User: The target is an Impact N-terminal domain-containing protein from Actinomycetes.

Target sequence: MVMSSYLTIARDGEAEIEVKRSRFLCTLERVDGEAEARAAVEQLRKVHWDARHHCSAFRIHDGTVERSSDDGEPAGTAGAPMLEVLRGAGVSDVVAVVTRWFGGTLLGAGGLVRAYGDAVRAALDEAGTLRRSLVREHLLALDHADAGRIESELRSRGIAVLDTTYAAGVRLTLGVTPADEPRLAALLAELTGGTAETQVVGERWVDSLTP

Starting minibinder: MPRRFRFEFDSADPDERGRLEYASYRFYLDDDDEDDYIRVRYRARPDESDEEFLRRMERAAEDYFDYLREYYGR

Backbone model:
Amino acid sequence: MVMSSYLTIARDGEAEIEVKRSRFLCTLERVDGEAEARAAVEQLRKVHWDARHHCSAFRIHDGTVERSSDDGEPAGTAGAPMLEVLRGAGVSDVVAVVTRWFGGTLLGAGGLVRAYGDAVRAALDEAGTLRRSLVREHLLALDHADAGRIESELRSRGIAVLDTTYAAGVRLTLGVTPADEPRLAALLAELTGGTAETQVVGERWVDSLTP
Amino acid sequence: MPRRFRFEFDSADPDERGRLEYASYRFYLDDDDEDDYIRVRYRARPDESDEEFLRRMERAAEDYFDYLREYYGR
Repeated sequence: MVMSSYLTIARDGEAEIEVKRSRFLCTLERVDGEAEARAAVEQLRKVHWDARHHCSAFRIHDGTVERSSDDGEPAGTAGAPMLEVLRGAGVSDVVAVVTRWFGGTLLGAGGLVRAYGDAVRAALDEAGTLRRSLVREHLLALDHADAGRIESELRSRGIAVLDTTYAAGVRLTLGVTPADEPRLAALLAELTGGTAETQVVGERWVDSLTP
Repeated sequence: MPRRFRFEFDSADPDERGRLEYASYRFYLDDDDEDDYIRVRYRARPDESDEEFLRRMERAAEDYFDYLREYYGR
């Protein structure tokens, strides 16, 4: 089975939990790669300079790259539980950073494992998730006279119109999953009387095309 | 002995102009121990009304509650 979609966070998010007076602020950011994830960690370290720990976990490319850091917490008590929550939720292209301020009460290793995981989960619930899908980019050339009607009908039928370029004619870049390519072909045959064809010119990942 | 979980709205904290800035919930991991809880604080978004914020947070809290019951109830 070919992977054609994956989950990520719907938006950047945050939540703070308090456990035995210690505060754990989790910040989630959508990232496209490892460099971006590491930059997010360093930026939050600067923003929250008064905290002793900025623990992190990230998953990229549907889990092909996974990293975590305990950032001065006991080994295995912060980054790993954070990563497990991201993995259990099935999200990728995301970095989680948990900033901790000590509250005067020791939590123990088990308490830290739970608190770090719980903070990431709270932030995930706040941020929400969405599905991204791999679409093929179909180039469609239309006369100006027909373009508005055809574009409007394509949108009403749930076809993603990724770009529109106006010149001598109108060029639409349509995004469809491979599974929906037959439906696009049939719809274009209906709308153009069988005269229009598309050219696949690329592919990209897009946020959910339908509810 | 099975745990008895519950959660409750804790507070809504306005900014200086009276618009909600934060909302908090408490999640009790064992109903018999009032001191065994997790307090979660959520921040409002710039474009949210108070009503939209509180509705969004109630849904987030319900999802978080389901997670806690599954994780700690095993």

Reply: All structures and outcomes here are computed predictions, untested by experiment.

User: Binder Arg39 pairs with target Glu18 through backbone and charge, while binder Tyr72 touches target Arg114 and hydrogen-bonds to Asp118. Predict the outcome of Arg39Val+Tyr72Asp on complex formation.

Reply: It is predicted to be strongly disfavoured, so the starting design remains the parent. No reliable bound arrangement emerges. Losing a salt bridge and placing an acid near target Asp118 could both contribute.

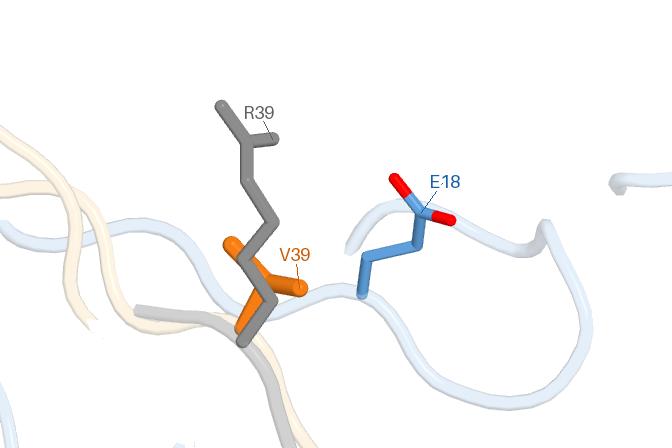
Arg39Val beside target Glu18, with the old side chain gray, the new one orange and target residues blue. Each close-up shows one of several predicted models, with close polar atoms joined by dashes; the description keeps to bonds found in a majority of the models.

User: Binder Tyr67, on the helix, hydrogen-bonds to target Asp118 and rests against Arg121. Is Tyr67Ile worse at binding than the parent?

Reply: No, they're predicted to be comparable, and the parent stays. Isoleucine lies against target Arg121 and Asp125, so packing may offset the lost hydrogen bond.

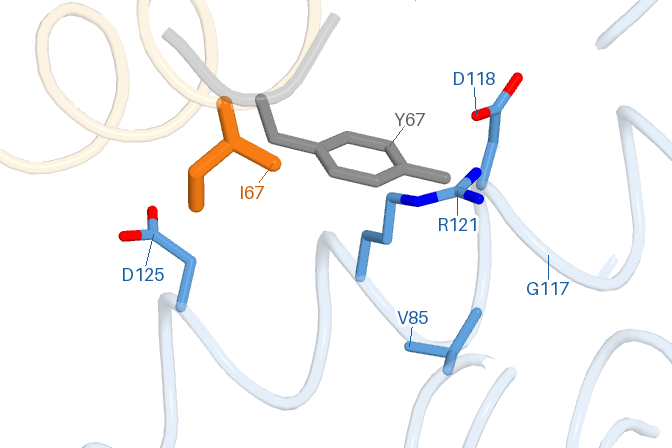
Tyr67Ile near target Asp118, Arg121 and Asp125.

User: Binder Tyr64, also helical, contacts target Asp118, Arg121, Ala122 and Asp125, with a hydrogen bond to Asp118's backbone. Assess whether Tyr64Phe damages binding.

Reply: It doesn't; predicted binding improves greatly, making this the parent. Phenylalanine keeps the contacts except that hydrogen bond. Burying the hydroxyl may cost more than it returns in this particular design.

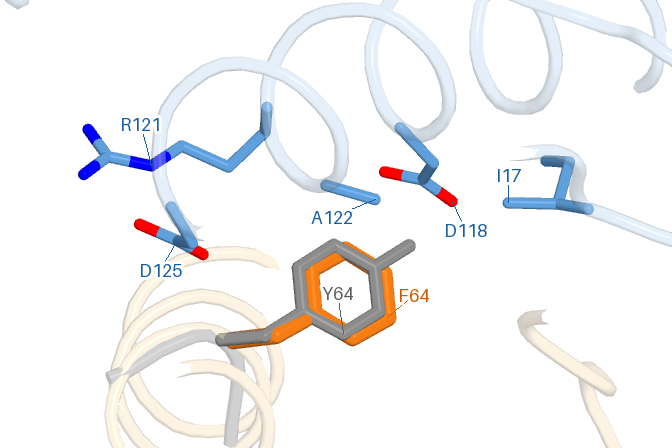
Tyr64Phe near target Asp118, Arg121 and Ala122.

User: Binder Tyr67 still meets target Asp118 and Arg121. Up, down, or flat: binding after Tyr67Gln?

Reply: Sharply down in the prediction. Glutamine hydrogen-bonds to target Asp125 instead, and binder Phe64 loses touch with target Asp118. The new bond probably cannot replace the ring's packing.

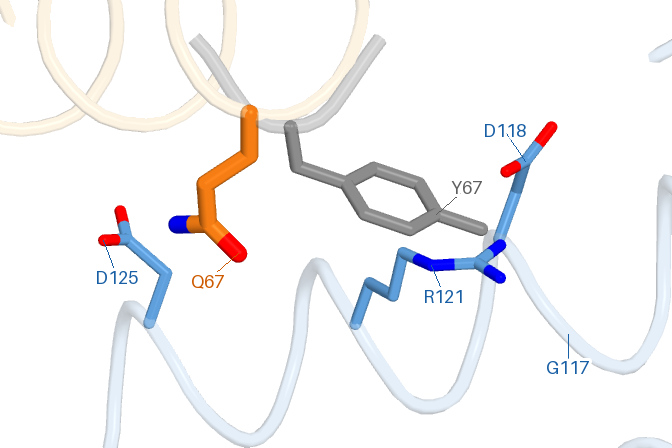
Tyr67Gln near target Asp118, Arg121 and Asp125.

User: Evaluate Tyr67Asn, replacing that same ring: better binder, worse binder, or equivalent?

Reply: A much worse binder, as modelled. Asparagine also switches to target Asp125, again suggesting that a small amide offers too little packing.

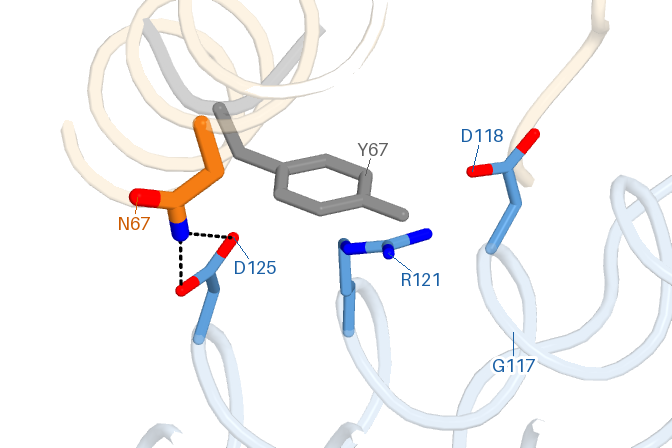
Tyr67Asn near target Asp118, Arg121 and Asp125.

User: On the binder helix, Ala60 touches target Asp125, while Arg69 has no lasting target contact. Predict how Ala60Val+Arg69Gln affects complex formation.

Reply: It is predicted to be favoured, and both edits enter the parent. Valine reaches target Glu126 as well as Asp125, while glutamine stays off the interface. Extra packing is a plausible cause, though this round doesn't separate the edits.

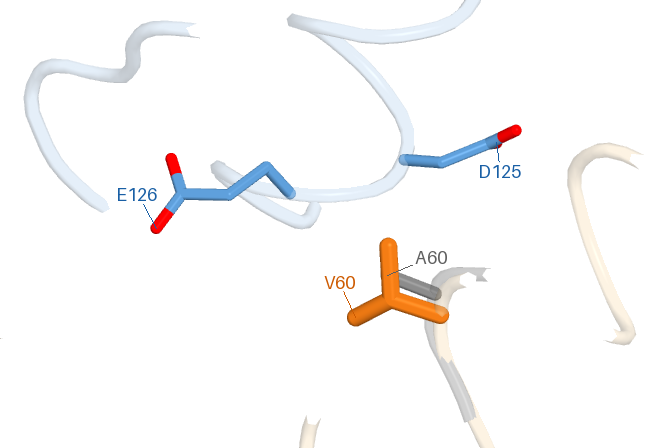
Ala60Val beside target Asp125 and Glu126.

User: Is Tyr67Arg, which removes the ring lying on target Asp118 and Arg121, worse at binding than the parent?

Reply: Yes, it is predicted to be worse. Arginine touches target Arg121 and forms a salt bridge with Asp125, but abandons Asp118. Charge pairing seems an incomplete substitute for the ring.

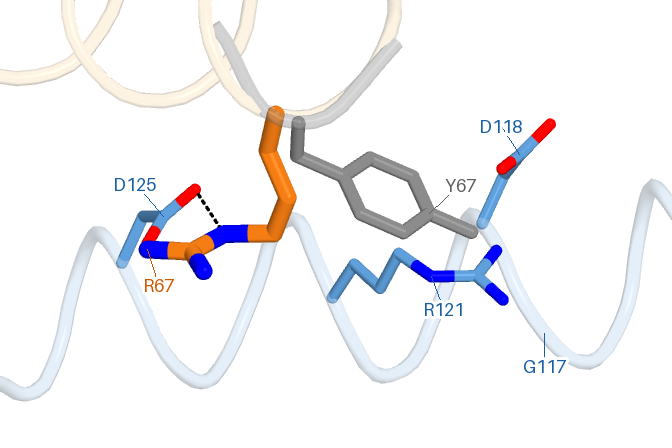
Tyr67Arg near target Asp118, Arg121 and Asp125.

User: Binder Val40 touches target Ile17, and binder Arg56, Val60 and Asp63 sit along target Asp125 and Glu126. Up, down, or flat after Val40Asn+Arg56Tyr+Val60Phe+Asp63Trp?

Reply: Predicted binding is far down, with no dependable complex to inspect. A polar group against target Ile17, or crowding by the new rings, could be responsible.

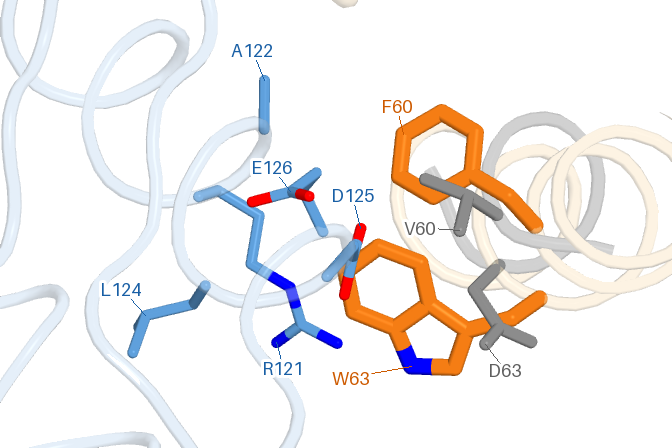
Asp63Trp+Val60Phe overlaid on the parent's pose, near target Arg121, Asp125 and Glu126.

User: Binder Val60 touches target Asp125 and Glu126, and binder Phe64 lies on target Arg121 and Ala122. Evaluate Val60Arg+Phe64Trp: better, worse, or equivalent?

Reply: A far worse predicted binder. Arginine gains a salt bridge to target Glu126, but tryptophan loses target Arg121 and the backbone hydrogen bond to Asp125. The binder strand also sheds contacts with target Glu16 and Ile17, so the added bulk may shift the whole binder.

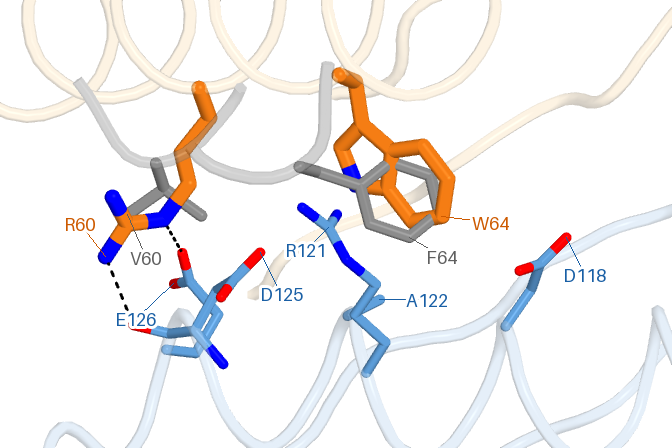
Val60Arg+Phe64Trp near target Arg121, Ala122 and Glu126.

User: Binder Ser24 and Ala61 have no persistent target partners. Predict the effect of Ser24Thr+Ala61Ser.

Reply: It is predicted to leave complex formation unaffected, and the parent stays. Neither new residue engages the target, which probably explains why.

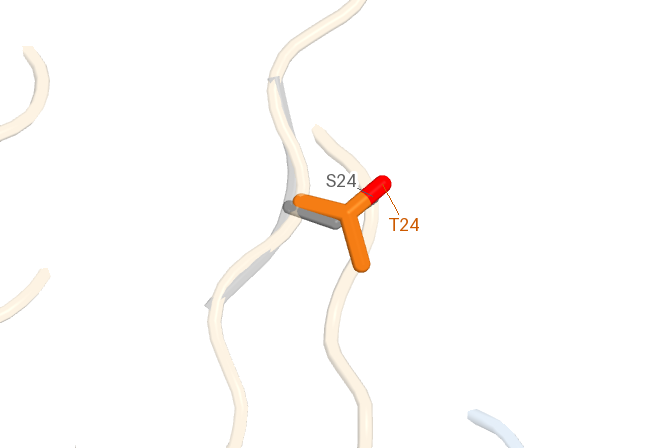
Ser24Thr, with no target residue nearby.

User: In the parent, binder Arg26, Glu34, Ser49 and Met57 also lack stable target contacts. Is Arg26Ile+Glu34Pro+Ser49Thr+Met57Ile worse at binding?

Reply: No, it's predicted to be better, and it becomes the parent. The new residues make no lasting target contacts to explain this. Proline might stiffen its loop and Ile26 might suit its strand, but no edit is isolated.

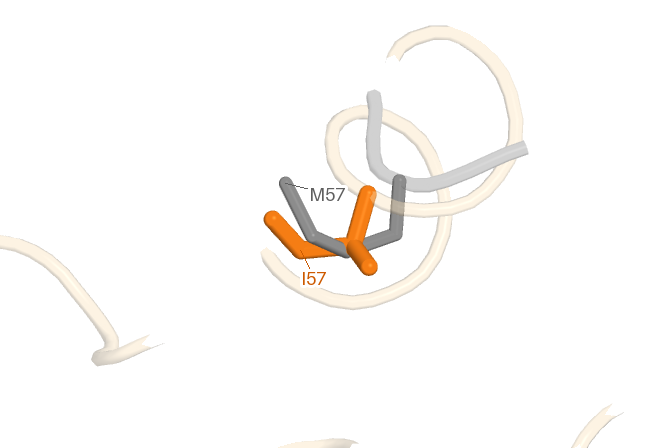
Met57Ile, with no target residue nearby.

User: Binder Val60 and Asp63 both touch target Asp125, with the valine also reaching Glu126; binder Pro2 and Phe5 are off the interface. Assess whether Pro2Ala+Phe5Val+Val60Ala+Asp63Arg damages binding.

Reply: It doesn't; predicted binding is stable, and the parent is kept. Binder Ala60 only grazes the two target acids, while binder Arg63 hydrogen-bonds to target Asp125's backbone. Loss and gain may cancel.

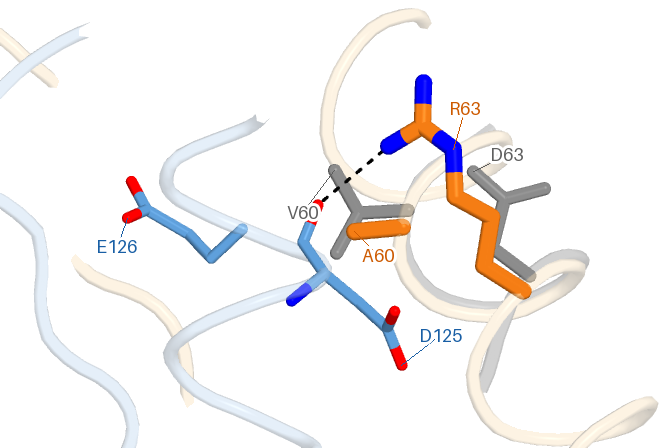
Val60Ala+Asp63Arg beside target Asp125 and Glu126.

User: Binder Phe64 rests on target Arg121 and Ala122. Up, down, or flat: binding after Phe64Tyr?

Reply: Flat, by prediction, so phenylalanine stays. Tyrosine regains the hydrogen bond to target Asp118's backbone. Phenylalanine's earlier advantage apparently depends on the surrounding sequence, and the contacts don't show why.

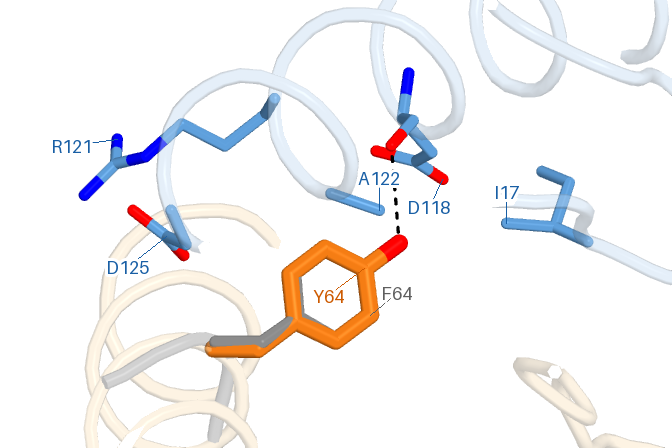
Phe64Tyr near target Asp118, Arg121 and Ala122.

User: Binder Ile38 touches target Ile17, Val19 and Asp118; binder Phe9, Asp31 and Arg59 have no regular target partners. Evaluate Phe9Leu+Asp31Glu+Ile38Val+Arg59Asp: better, worse, or equivalent?

Reply: Equivalent in predicted binding, and not carried forward. Valine loses target Asp118 but keeps Ile17 and Val19, probably the more important, hydrophobic contacts.

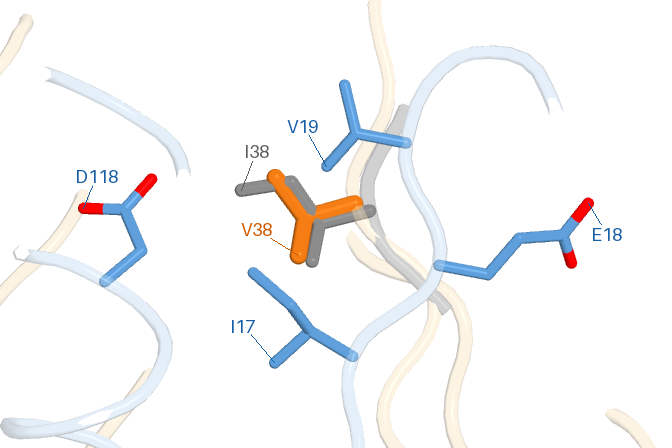
Ile38Val near target Ile17, Val19 and Asp118.

User: Binder Arg56 forms a salt bridge with target Glu126, and binder Val60 leans on target Asp125 and Glu126. Predict the outcome of Arg56Tyr+Val60Arg.

Reply: Complex formation is predicted to be about unchanged, so the parent stands. Tyrosine meets target Arg11 and Glu126 with packing and hydrogen bonds, perhaps replacing the salt bridge. Arginine still covers both target acids and bonds to Asp125's backbone.

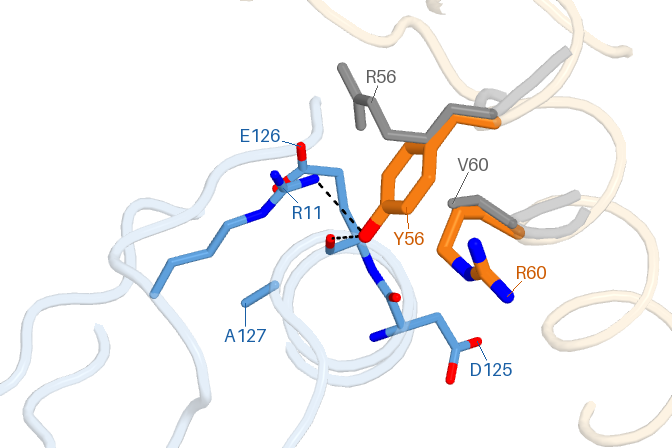
Arg56Tyr+Val60Arg near target Arg11, Asp125 and Glu126.

User: Is Val60Lys, at that same spot over target Asp125 and Glu126, worse at binding than the parent?

Reply: Yes, it is predicted to be far worse. Lysine bonds to target Asp125's backbone but leaves Glu126, and binder Asp63 and Phe64 lose their contacts with target Asp125. Complementary charge apparently cannot make up for the disturbed fit.

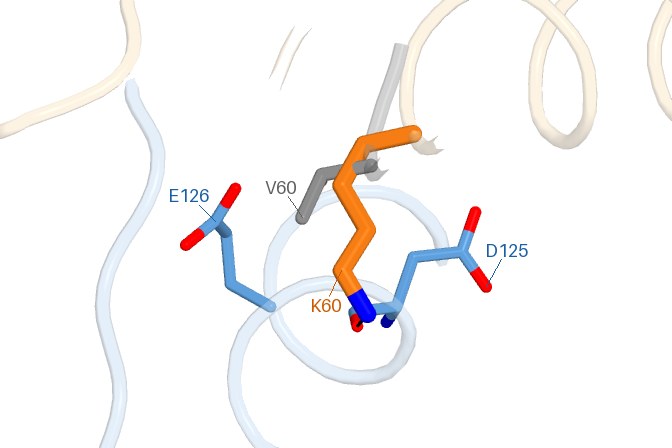
Val60Lys beside target Asp125 and Glu126.

User: Which design comes out best, and what does this target want?

Reply: The best carries Arg26Ile+Glu34Pro+Ser49Thr+Met57Ile+Ala60Val+Tyr64Phe+Arg69Gln and is predicted to bind far better than the start.

Its sequence is: MPRRFRFEFDSADPDERGRLEYASYIFYLDDDDPDDYIRVRYRARPDETDEEFLRRIERVAEDFFDYLQEYYGR

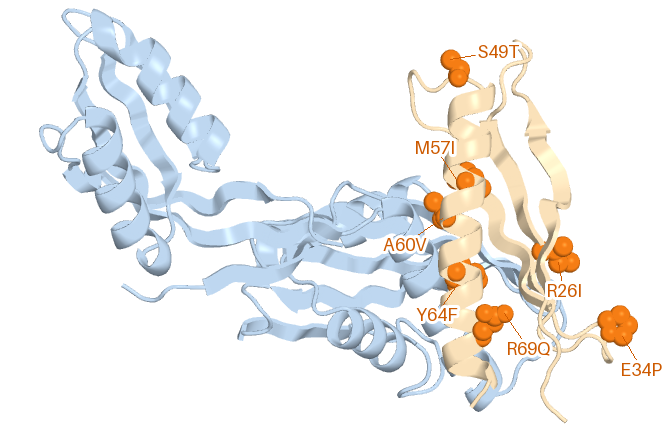
The whole complex, with the target pale blue, the binder pale orange and side chains changed from the start as orange spheres.

The predictions favour a binder strand paired with the target's strand, backbone to backbone, through binder Arg39 and Arg41. These and binder Arg43 form salt bridges with target Glu18, Glu16 and Glu14, respectively. Branched hydrophobic residues at binder positions 38 and 40 cover target Ile17, with 38 also reaching target Val19. None of these positions is probed alone.

On the binder helix, they favour compact Val60 against target Asp125 and Glu126, and Phe64 over target Arg121 and Ala122, though tyrosine is comparable there in the best design. Binder position 67 prefers packing surface, from tyrosine or, in the starting design, isoleucine. Binder Tyr67 and Tyr72 both hydrogen-bond to target Asp118, while binder Arg45 and Arg56 pair with target Glu126.

The predictions argue against amides or arginine at binder position 67 and lysine at 60. Less certainly, since the evidence comes from combined edits, they discourage piling bulk onto positions 60, 63 and 64, a polar residue at 40, or an acid at 72.